Biochemist: A tryptophan sits among leucines on a helix of our target, an arachnid acylphosphatase, one turn from a glutamate. The target sequence is: MYTSTAISSASTYHVSSISSSSPINRVLVQIDFEVFGDFSGVYFTKYAKEMSEKLGLKGWVMLSRRGTVIGQIQGEKEKIDEMALWLRLQGSPGSRIEHANFTNWQIIDSITYRNFSIRF

The binder is a nanobody, numbered sequentially along its chain, and starts as: EVQLVESGGGLVKPGGSLRLSCAASGFTISSYYMAWFRQAPGKEREFVSAISWSGVRFYADSVKGRFTISRDNAKNSLYLQMNSLRAEDTAVYYCARLGSIDLSFSVSDVDYWGQGTLVTVSS

The two are predicted to dock like this:
């Protein structure tokens, strides 16, 4: 039995080279994220949940005590990449994104979350 | 024999609207990130908007809220709806297929360019 054998990446792993083409993806990935910016009144966590669900991703998102948006996503690598781009470059309508950190990138054997949730 | 053919450019007054089209052939646009770039005379080509194969939309800060990217997979065509046009939007607009992407959209990500369509915003 081979359960999640995550190859722990460096704390500064970057999602910096993303294939534009839509291949059949067989690799499952997990990453952590933290998004910095101004998220007052823009429903960022709700939009992040909706986008994650559209992309078939599981995990969670929350607004942190310091006002950042943090979470963890699991799913097919190409969909993780699309979500990472969205978190960095677009976000919810009206949000102002300064930057995003992506850490703890790892290949996983299986999805361990049942859904995508907003935590409080 | 990938081809991207832009159309819909023209002369428009400030505050006006235009809709650009890009007909693609030689590949299926829904299988790639597709983008619009623009270049004012004497300036560097810059990112305007992109759409992922899953339909996630991206915009440069200078055009957010005014421009909308879309595509029609049945017609294999990409569109850019441009509203509230300003003089600084004057440029040649290029349809582009992306090959790879850094966590920013740049000209180095493009593997195929269209020939461009001119948009002039003038009083």
């Amino acid at each position: 039995m081979y359960t999640s054998t995550a190859i722990s990446s460096a704390s500064t792993y970057h999602v910096s080279s993303i294939s534009s083409s839509s291949p059949i993806n067989r690799v499952l990935v997990q990453i952590d994220f933290e998004v910095f910016g101004d998220f007052s009144g823009v429903y960022f966590t709700k939009y992040a949940k909706e986008m994650s669900e559209k992309l078939g991703l599981k995990g969670w998102v929350m607004l942190s005590r310091r006002g950042t948006v943090i979470g963890q996503i699991q799913g097919e690598k190409e969909k993780i990449d699309e979500m990472a781009l969205w978190l960095r470059l677009q976000g919810s309508p009206g949000s102002r994104i300064e930057h995003a950190n992506f850490t703890n990138w790892q290949i996983i054997d299986s999805i361990t979350y049942r859904n995508f949730s907003i935590r409080f | 024999e990938v081809q991207l053919v832009e159309s819909g450019g023209g002369l428009v007054k400030p505050g006006g609207s235009l809709r650009l089209s890009c007909a693609a052939s030689g590949f299926t646009i829904s299988s790639y990130y597709m983008a619009w770039f623009r270049q004012a005379p004497g300036k560097e080509r810059e990112f305007v908007s992109a759409i992922s194969w899953s339909g996630v939309r991206f915009y440069a800060d200078s055009v957010k809220g005014r421009f909308t990217i879309s595509r029609d997979n049945a017609k294999n065509s990409l569109y850019l709806q441009m509203n509230s046009l300003r003089a600084e939007d004057t440029a040649v607009y290029y349809c582009a297929r992306l090959g790879s992407i850094d966590l920013s959209f740049s000209v180095s990500d493009v593997d195929y360019w269209g020939q461009g369509t001119l948009v002039t915003v003038s009083s």

How do they meet?

Structural biologist: The structures and binding outcomes are all computational estimates, and none has been measured. The nanobody's CDR loops cover that helix, with serines at the target's Glu82 and hydrophobic side chains on its Leu85, Trp86 and Leu89.

Biochemist: What does arginine in place of Ser54 do in CDR2?

Structural biologist: Predicted affinity decreases sharply. Serine hydrogen-bonds to the target's Glu82, whereas the arginine design has no reliable pose. Despite its complementary charge, arginine may be too long here.

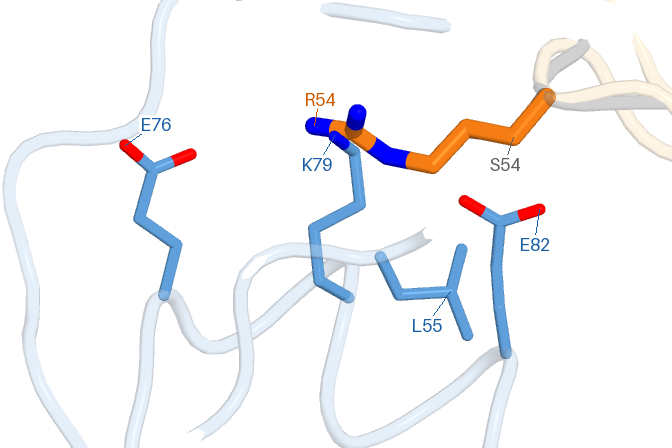
Arginine (orange) in place of Ser54 (gray), with target residues Leu55, Lys79 and Glu82 in blue. Throughout, dashed lines are the polar contacts of just the one model drawn; the text goes by what most predictions agree on, which may be fewer bonds.

Biochemist: And phenylalanine in place of Ser54, with threonine in place of Phe58?

Structural biologist: That scores far below the starting design, with no dependable placement. These CDR2 replacements remove both a hydroxyl bonded to target Glu82 and a ring resting on target Leu85 and Trp86, so their costs can't be separated.

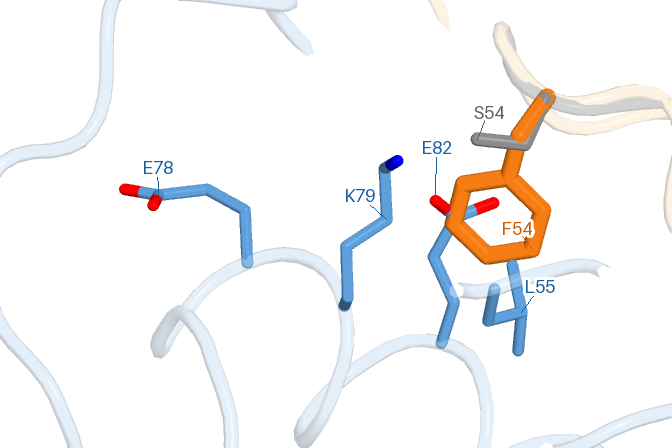
Phenylalanine in place of Ser54, with target Glu78, Lys79 and Glu82.

Biochemist: In CDR1, what about glutamine in place of Tyr33?

Structural biologist: It is predicted to be very damaging. Tyrosine lies against target Leu85, and with glutamine the complex is uncertain. A flexible amide probably substitutes poorly for a broad ring.

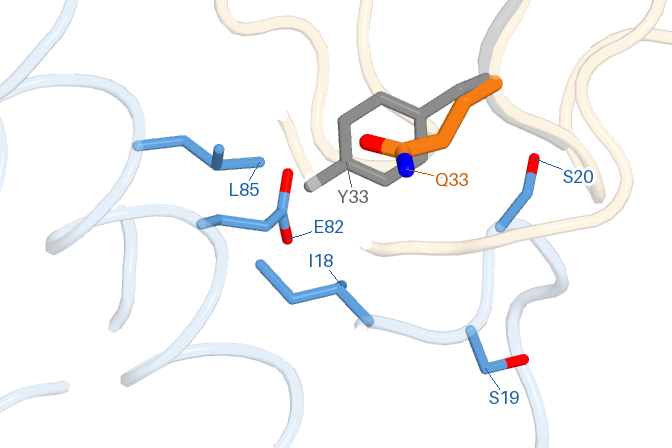
Glutamine in place of Tyr33, with target Ile18, Glu82 and Leu85.

Biochemist: And histidine in place of Tyr33?

Structural biologist: Predicted binding is again greatly reduced, and no convincing pose emerges. Histidine is aromatic but smaller and more polar, suggesting that target Leu85 needs more hydrophobic surface than it offers.

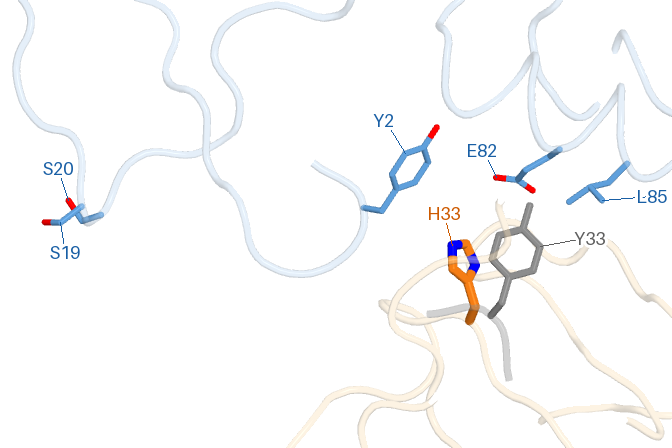
Histidine in place of Tyr33, with target Ser19, Glu82 and Leu85.

Biochemist: How does CDR3 respond to leucine in place of Ile101 and arginine in place of Asp102?

Structural biologist: Predicted affinity increases, and this becomes the working design. Leu101 keeps isoleucine's contact with target Leu85 and adds packing and a backbone hydrogen bond with target Val15. Aspartate only grazes Leu85, while Arg102 lies against target His14 and hydrogen-bonds to it. The binder's Leu103 also gains target Tyr13 and Ala84. Gripping loop and helix together plausibly helps, though the credit belongs to the pair.

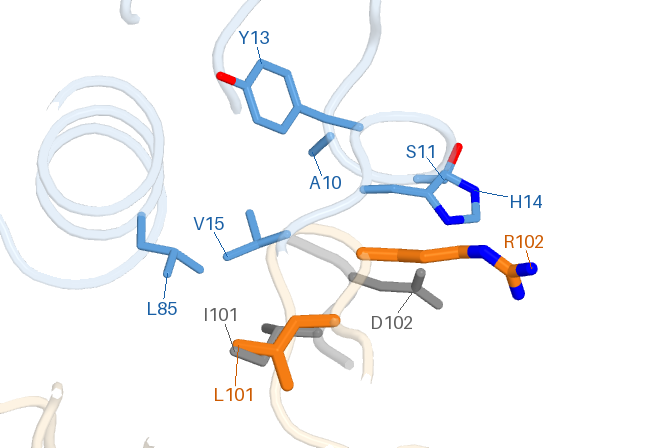
Leucine in place of Ile101 and arginine in place of Asp102, with target His14, Val15 and Leu85.

Biochemist: What follows from arginine in place of Gly99, also in CDR3?

Structural biologist: The predicted effect is strongly negative. Glycine pairs its backbone with that of target Ser17, and the arginine design can't be placed reliably. Such a close approach may leave no room for a large side chain.

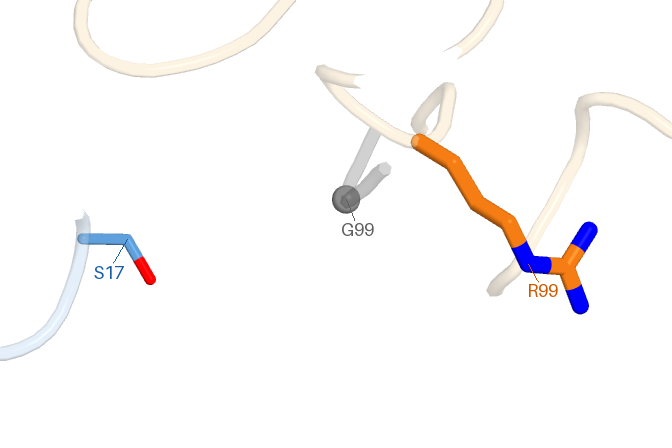
Arginine in place of Gly99, with target Ser17.

Biochemist: Back in CDR2, what about threonine in place of Val56?

Structural biologist: It scores below the working design. Valine touches target Met51 and Trp86; threonine instead contacts Glu82 and hydrogen-bonds to it. The shapes are similar, so the new bond apparently fails to repay the lost hydrophobic packing.

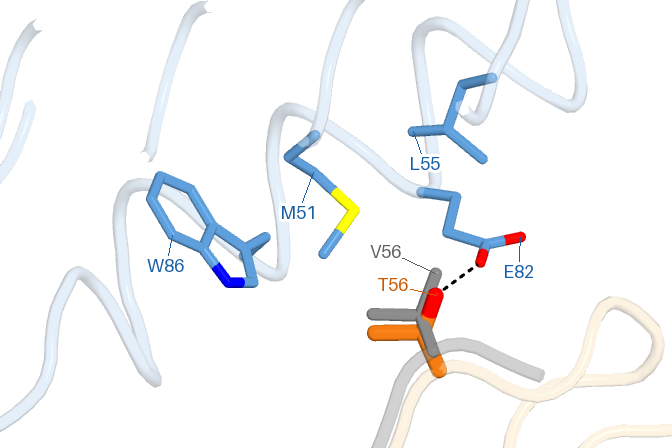
Threonine in place of Val56, with target Met51, Glu82 and Trp86.

Biochemist: And tyrosine in place of Phe58?

Structural biologist: Predicted affinity decreases steeply. Phenylalanine spans target Leu85, Trp86, Leu89 and Gln90, but tyrosine loses Trp86 as the nanobody shifts. Binder Val56 also leaves Trp86, Ser52 stops packing against Glu82, and Tyr59 loses its backbone bond to Gln90. The added hydroxyl seems hard to accommodate on this greasy patch.

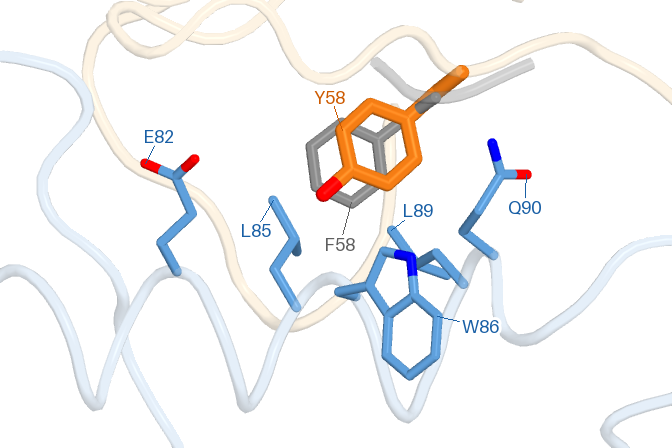
Tyrosine in place of Phe58, with target Leu85, Trp86, Leu89 and Gln90.

Biochemist: How does tyrosine in place of Ser104 fare in CDR3?

Structural biologist: Predicted binding is reduced. Serine just brushes target Leu89, while tyrosine covers both Leu85 and Leu89. However, the binder moves, losing packing against target Ile18 and His14 and the backbone bond to Val15. Those losses on the loop appear to outweigh the local gain.

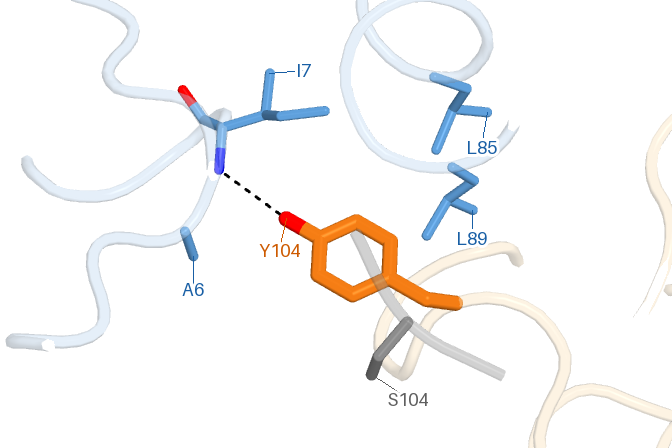
Tyrosine in place of Ser104, with target Leu85 and Leu89.

Biochemist: Next door, alanine in place of Leu103?

Structural biologist: The predicted effect is negative. Leucine nestles among the target's Ala10, Tyr13, Ala84, Leu85, Arg88 and Phe102; alanine makes only a backbone hydrogen bond to Arg88. The pose changes, with CDR1 gaining target Ser20 through Ser22 and Leu101 losing its bond to Val15. A methyl group is probably too small to anchor CDR3.

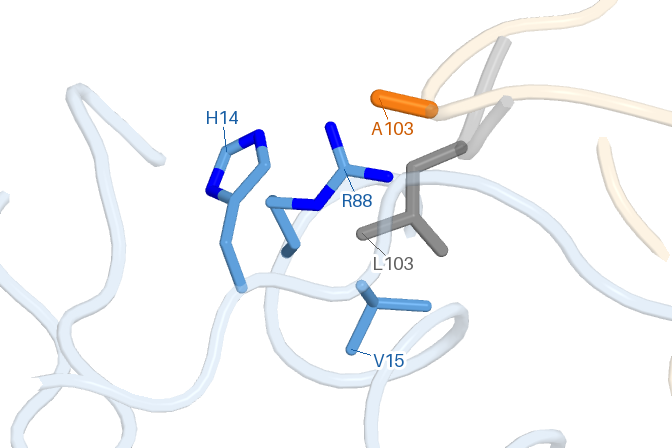
Alanine in place of Leu103, with target His14, Val15 and Arg88.

Biochemist: What about asparagine in place of Ser52, in CDR2?

Structural biologist: That design scores far below the working one. Serine sits against target Glu82 and hydrogen-bonds to it, while asparagine yields no trustworthy pose. An amide can donate hydrogen bonds too, so size or geometry is the likelier problem.

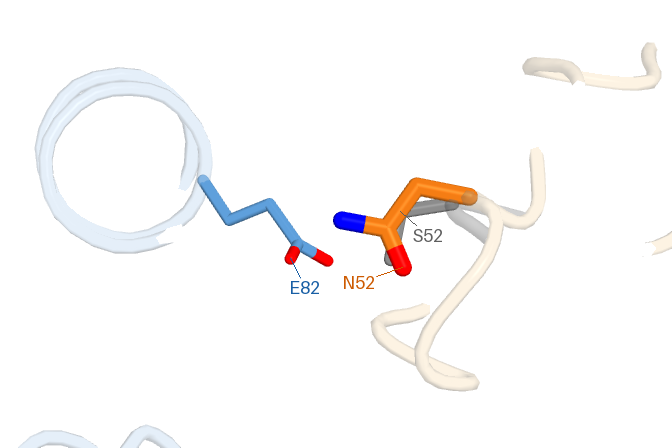
Asparagine in place of Ser52, with target Glu82.

Biochemist: And phenylalanine in place of Leu98, early in CDR3?

Structural biologist: It is predicted to be advantageous and joins the working design. Both residues bond to target Ser17 through the backbone, and binder Trp53 gains packing against target Ser16. The benefit may be indirect, since the contacts at position 98 don't explain it.

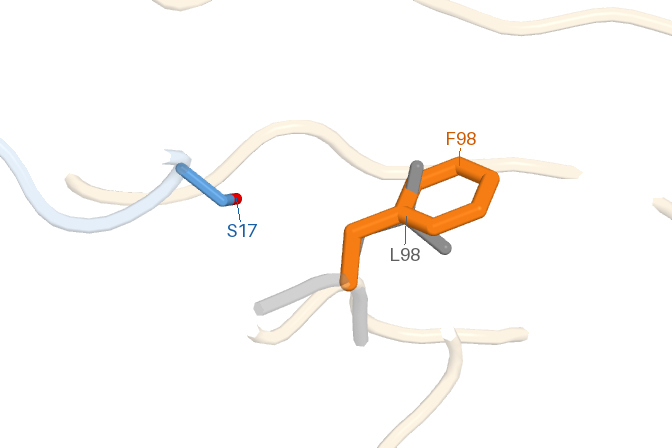
Phenylalanine in place of Leu98, with target Ser17.

Biochemist: What happens with glutamate in place of Gly55 in CDR2 and leucine in place of Phe105 in CDR3?

Structural biologist: Predicted binding is greatly reduced. Glycine scarcely reaches target Lys54, whereas Glu55 makes a backbone bond to it, and Leu105 retains the contact with target Leu89. But binder Arg57 now lies near the like-charged Lys54, and CDR1 loses contacts with target Val15, Ile18 and Ser19. Either replacement could be responsible.

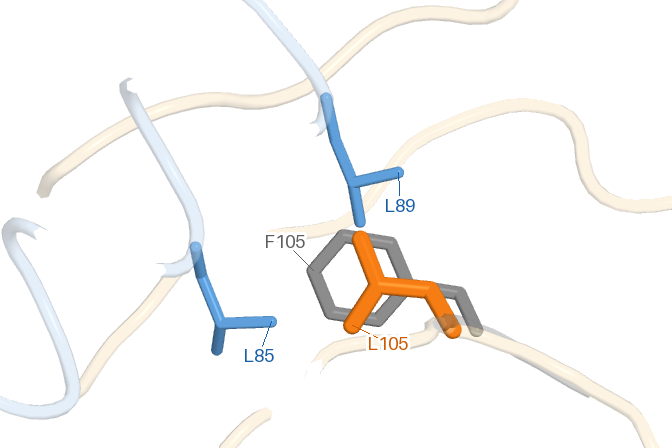
Leucine in place of Phe105, with target Leu85 and Leu89.

Biochemist: And aspartate in place of Leu103?

Structural biologist: It is predicted to be severely damaging. Leucine's contacts with target Tyr13, Ala84, Leu85 and Phe102 give way to packing and a backbone bond with Arg88 alone. Binder Tyr33 and Trp53 also lose bonds to target Ser17. Together with alanine, this suggests a need for hydrophobic bulk.

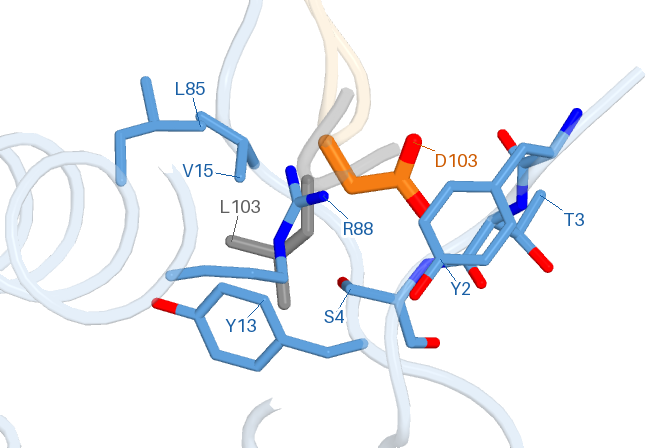
Aspartate in place of Leu103, with target Tyr13, Leu85 and Arg88.

Biochemist: How about leucine in place of the binder's Arg102?

Structural biologist: Predicted affinity decreases greatly, leaving no credible pose. In the current working design, arginine only skims target Tyr13 and His14, so its contacts don't account for a loss this large.

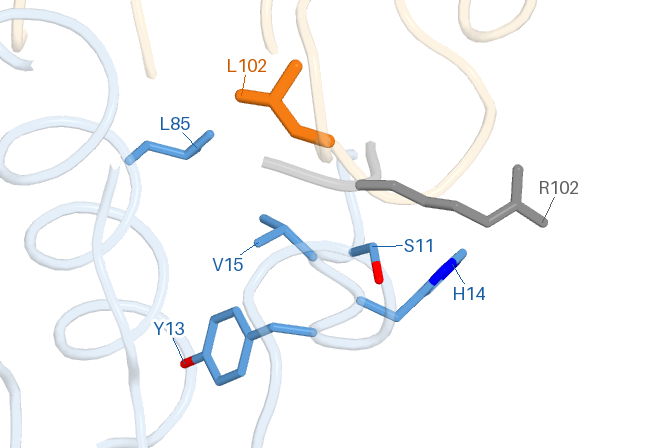
Leucine in place of Arg102, with target Tyr13, His14 and Val15.

Biochemist: Staying in CDR3, asparagine in place of Ser100?

Structural biologist: This scores below the working design. Serine rests on target His14, whereas asparagine makes only glancing contact with target Ser17 through Ser20. Binder Leu103 gains target Val15, but CDR1 loses contacts with Val15, Ile18 and Ser19. The larger side chain may unsettle the target loop.

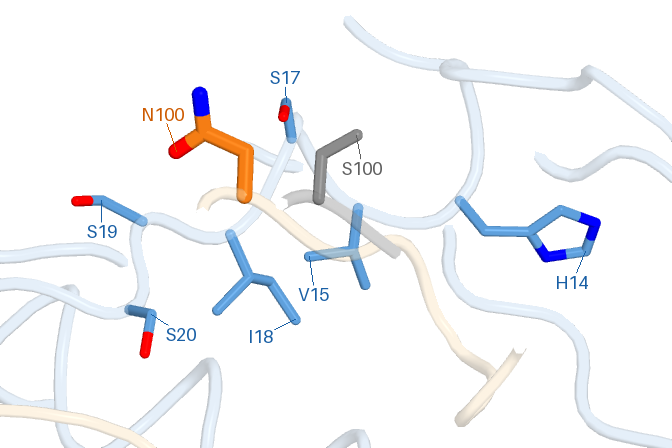
Asparagine in place of Ser100, with target His14 and Ser17 through Ser20.

Biochemist: What of threonine in place of Tyr32 in CDR1, with leucine in place of Val56?

Structural biologist: Predicted binding is reduced. Both positions keep their target partners, Ile18 for the first and Met51 and Trp86 for the second. Binder Gly99 gains a backbone bond to target Ser17, while Ser52 loses packing against Glu82. That trade doesn't clearly explain the result or single out either replacement.

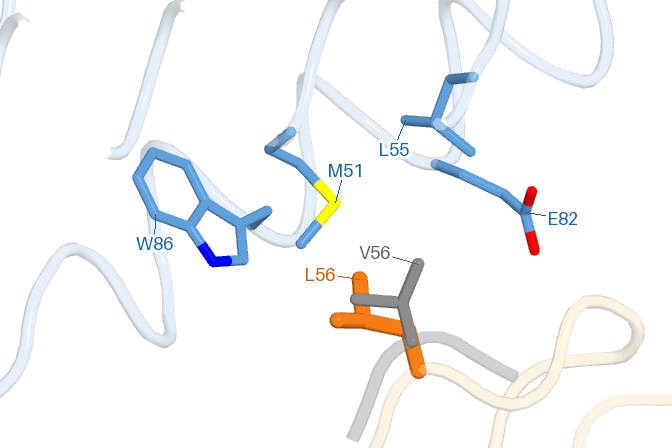
Leucine in place of Val56, with target Met51, Glu82 and Trp86.

Biochemist: And lysine in place of Trp53, in CDR2?

Structural biologist: Predicted binding is improved, so the working design takes the lysine. Tryptophan lies against target Ser16 through Ser19 and Glu78, hydrogen-bonding to the Ser17 backbone. Lysine keeps much of that packing, bonds to the backbones of Ser16, Ser17 and Ile18, and forms a salt bridge with Glu78. Binder Tyr32 and Gly99 also gain contacts with Ser17. The flexible, charged side chain seems well suited to linking loop and acidic helix.

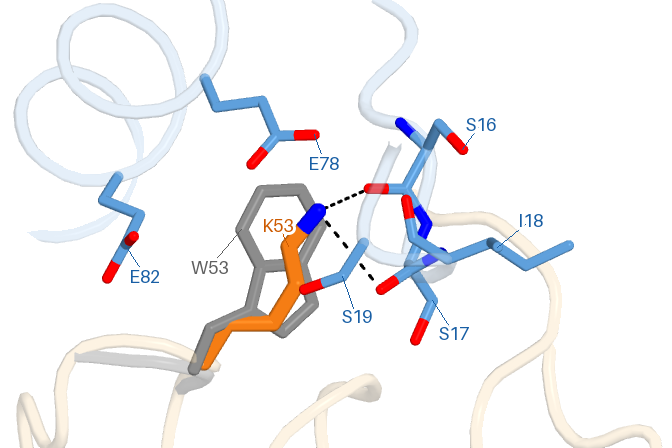
Lysine in place of Trp53, with target Ser16, Ser17, Ile18 and Glu78.

Biochemist: Which design ranks highest overall?

Structural biologist: The one carrying Lys53, Phe98, Leu101 and Arg102, which scores far above the start and has a confidently predicted interface. Its sequence is: EVQLVESGGGLVKPGGSLRLSCAASGFTISSYYMAWFRQAPGKEREFVSAISKSGVRFYADSVKGRFTISRDNAKNSLYLQMNSLRAEDTAVYYCARFGSLRLSFSVSDVDYWGQGTLVTVSS

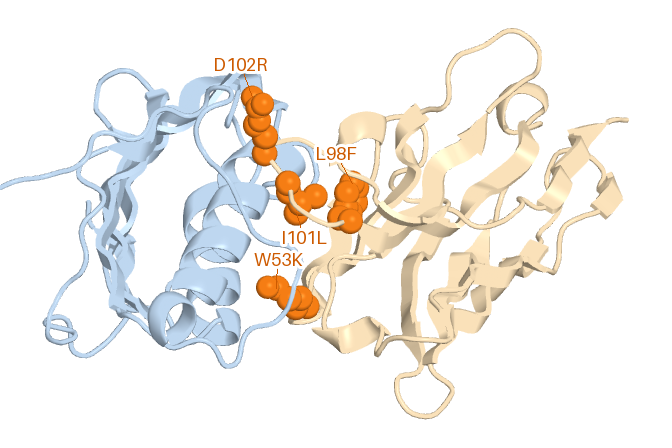
The final complex, with the target pale blue, the binder pale orange and side chains that differ from the start as orange spheres.

Biochemist: So what does this target want from a binder?

Structural biologist: The predictions favor holding its helix and neighboring loop together. Around the target's Leu85, Trp86, Leu89 and nearby Met51, they favor hydrophobic binder side chains: tyrosine at 33, valine at 56, phenylalanine at 58 and leucine at 103, accompanied by Leu101 and Phe105. Small serines at binder positions 52 and 54 suit target Glu82, and lysine at 53 joins target Glu78 to the loop. That loop pairs with the backbones of binder Ser31, Gly99 and Leu101. Phe98 and Arg102 are favored too, for less evident reasons.

The predictions argue against enlarging binder positions 52, 54, 99, 100 or 104, adding polarity at 33, 56 or 58, and shrinking or charging 103. They also discourage gaining a local contact at the expense of the grip on the target loop.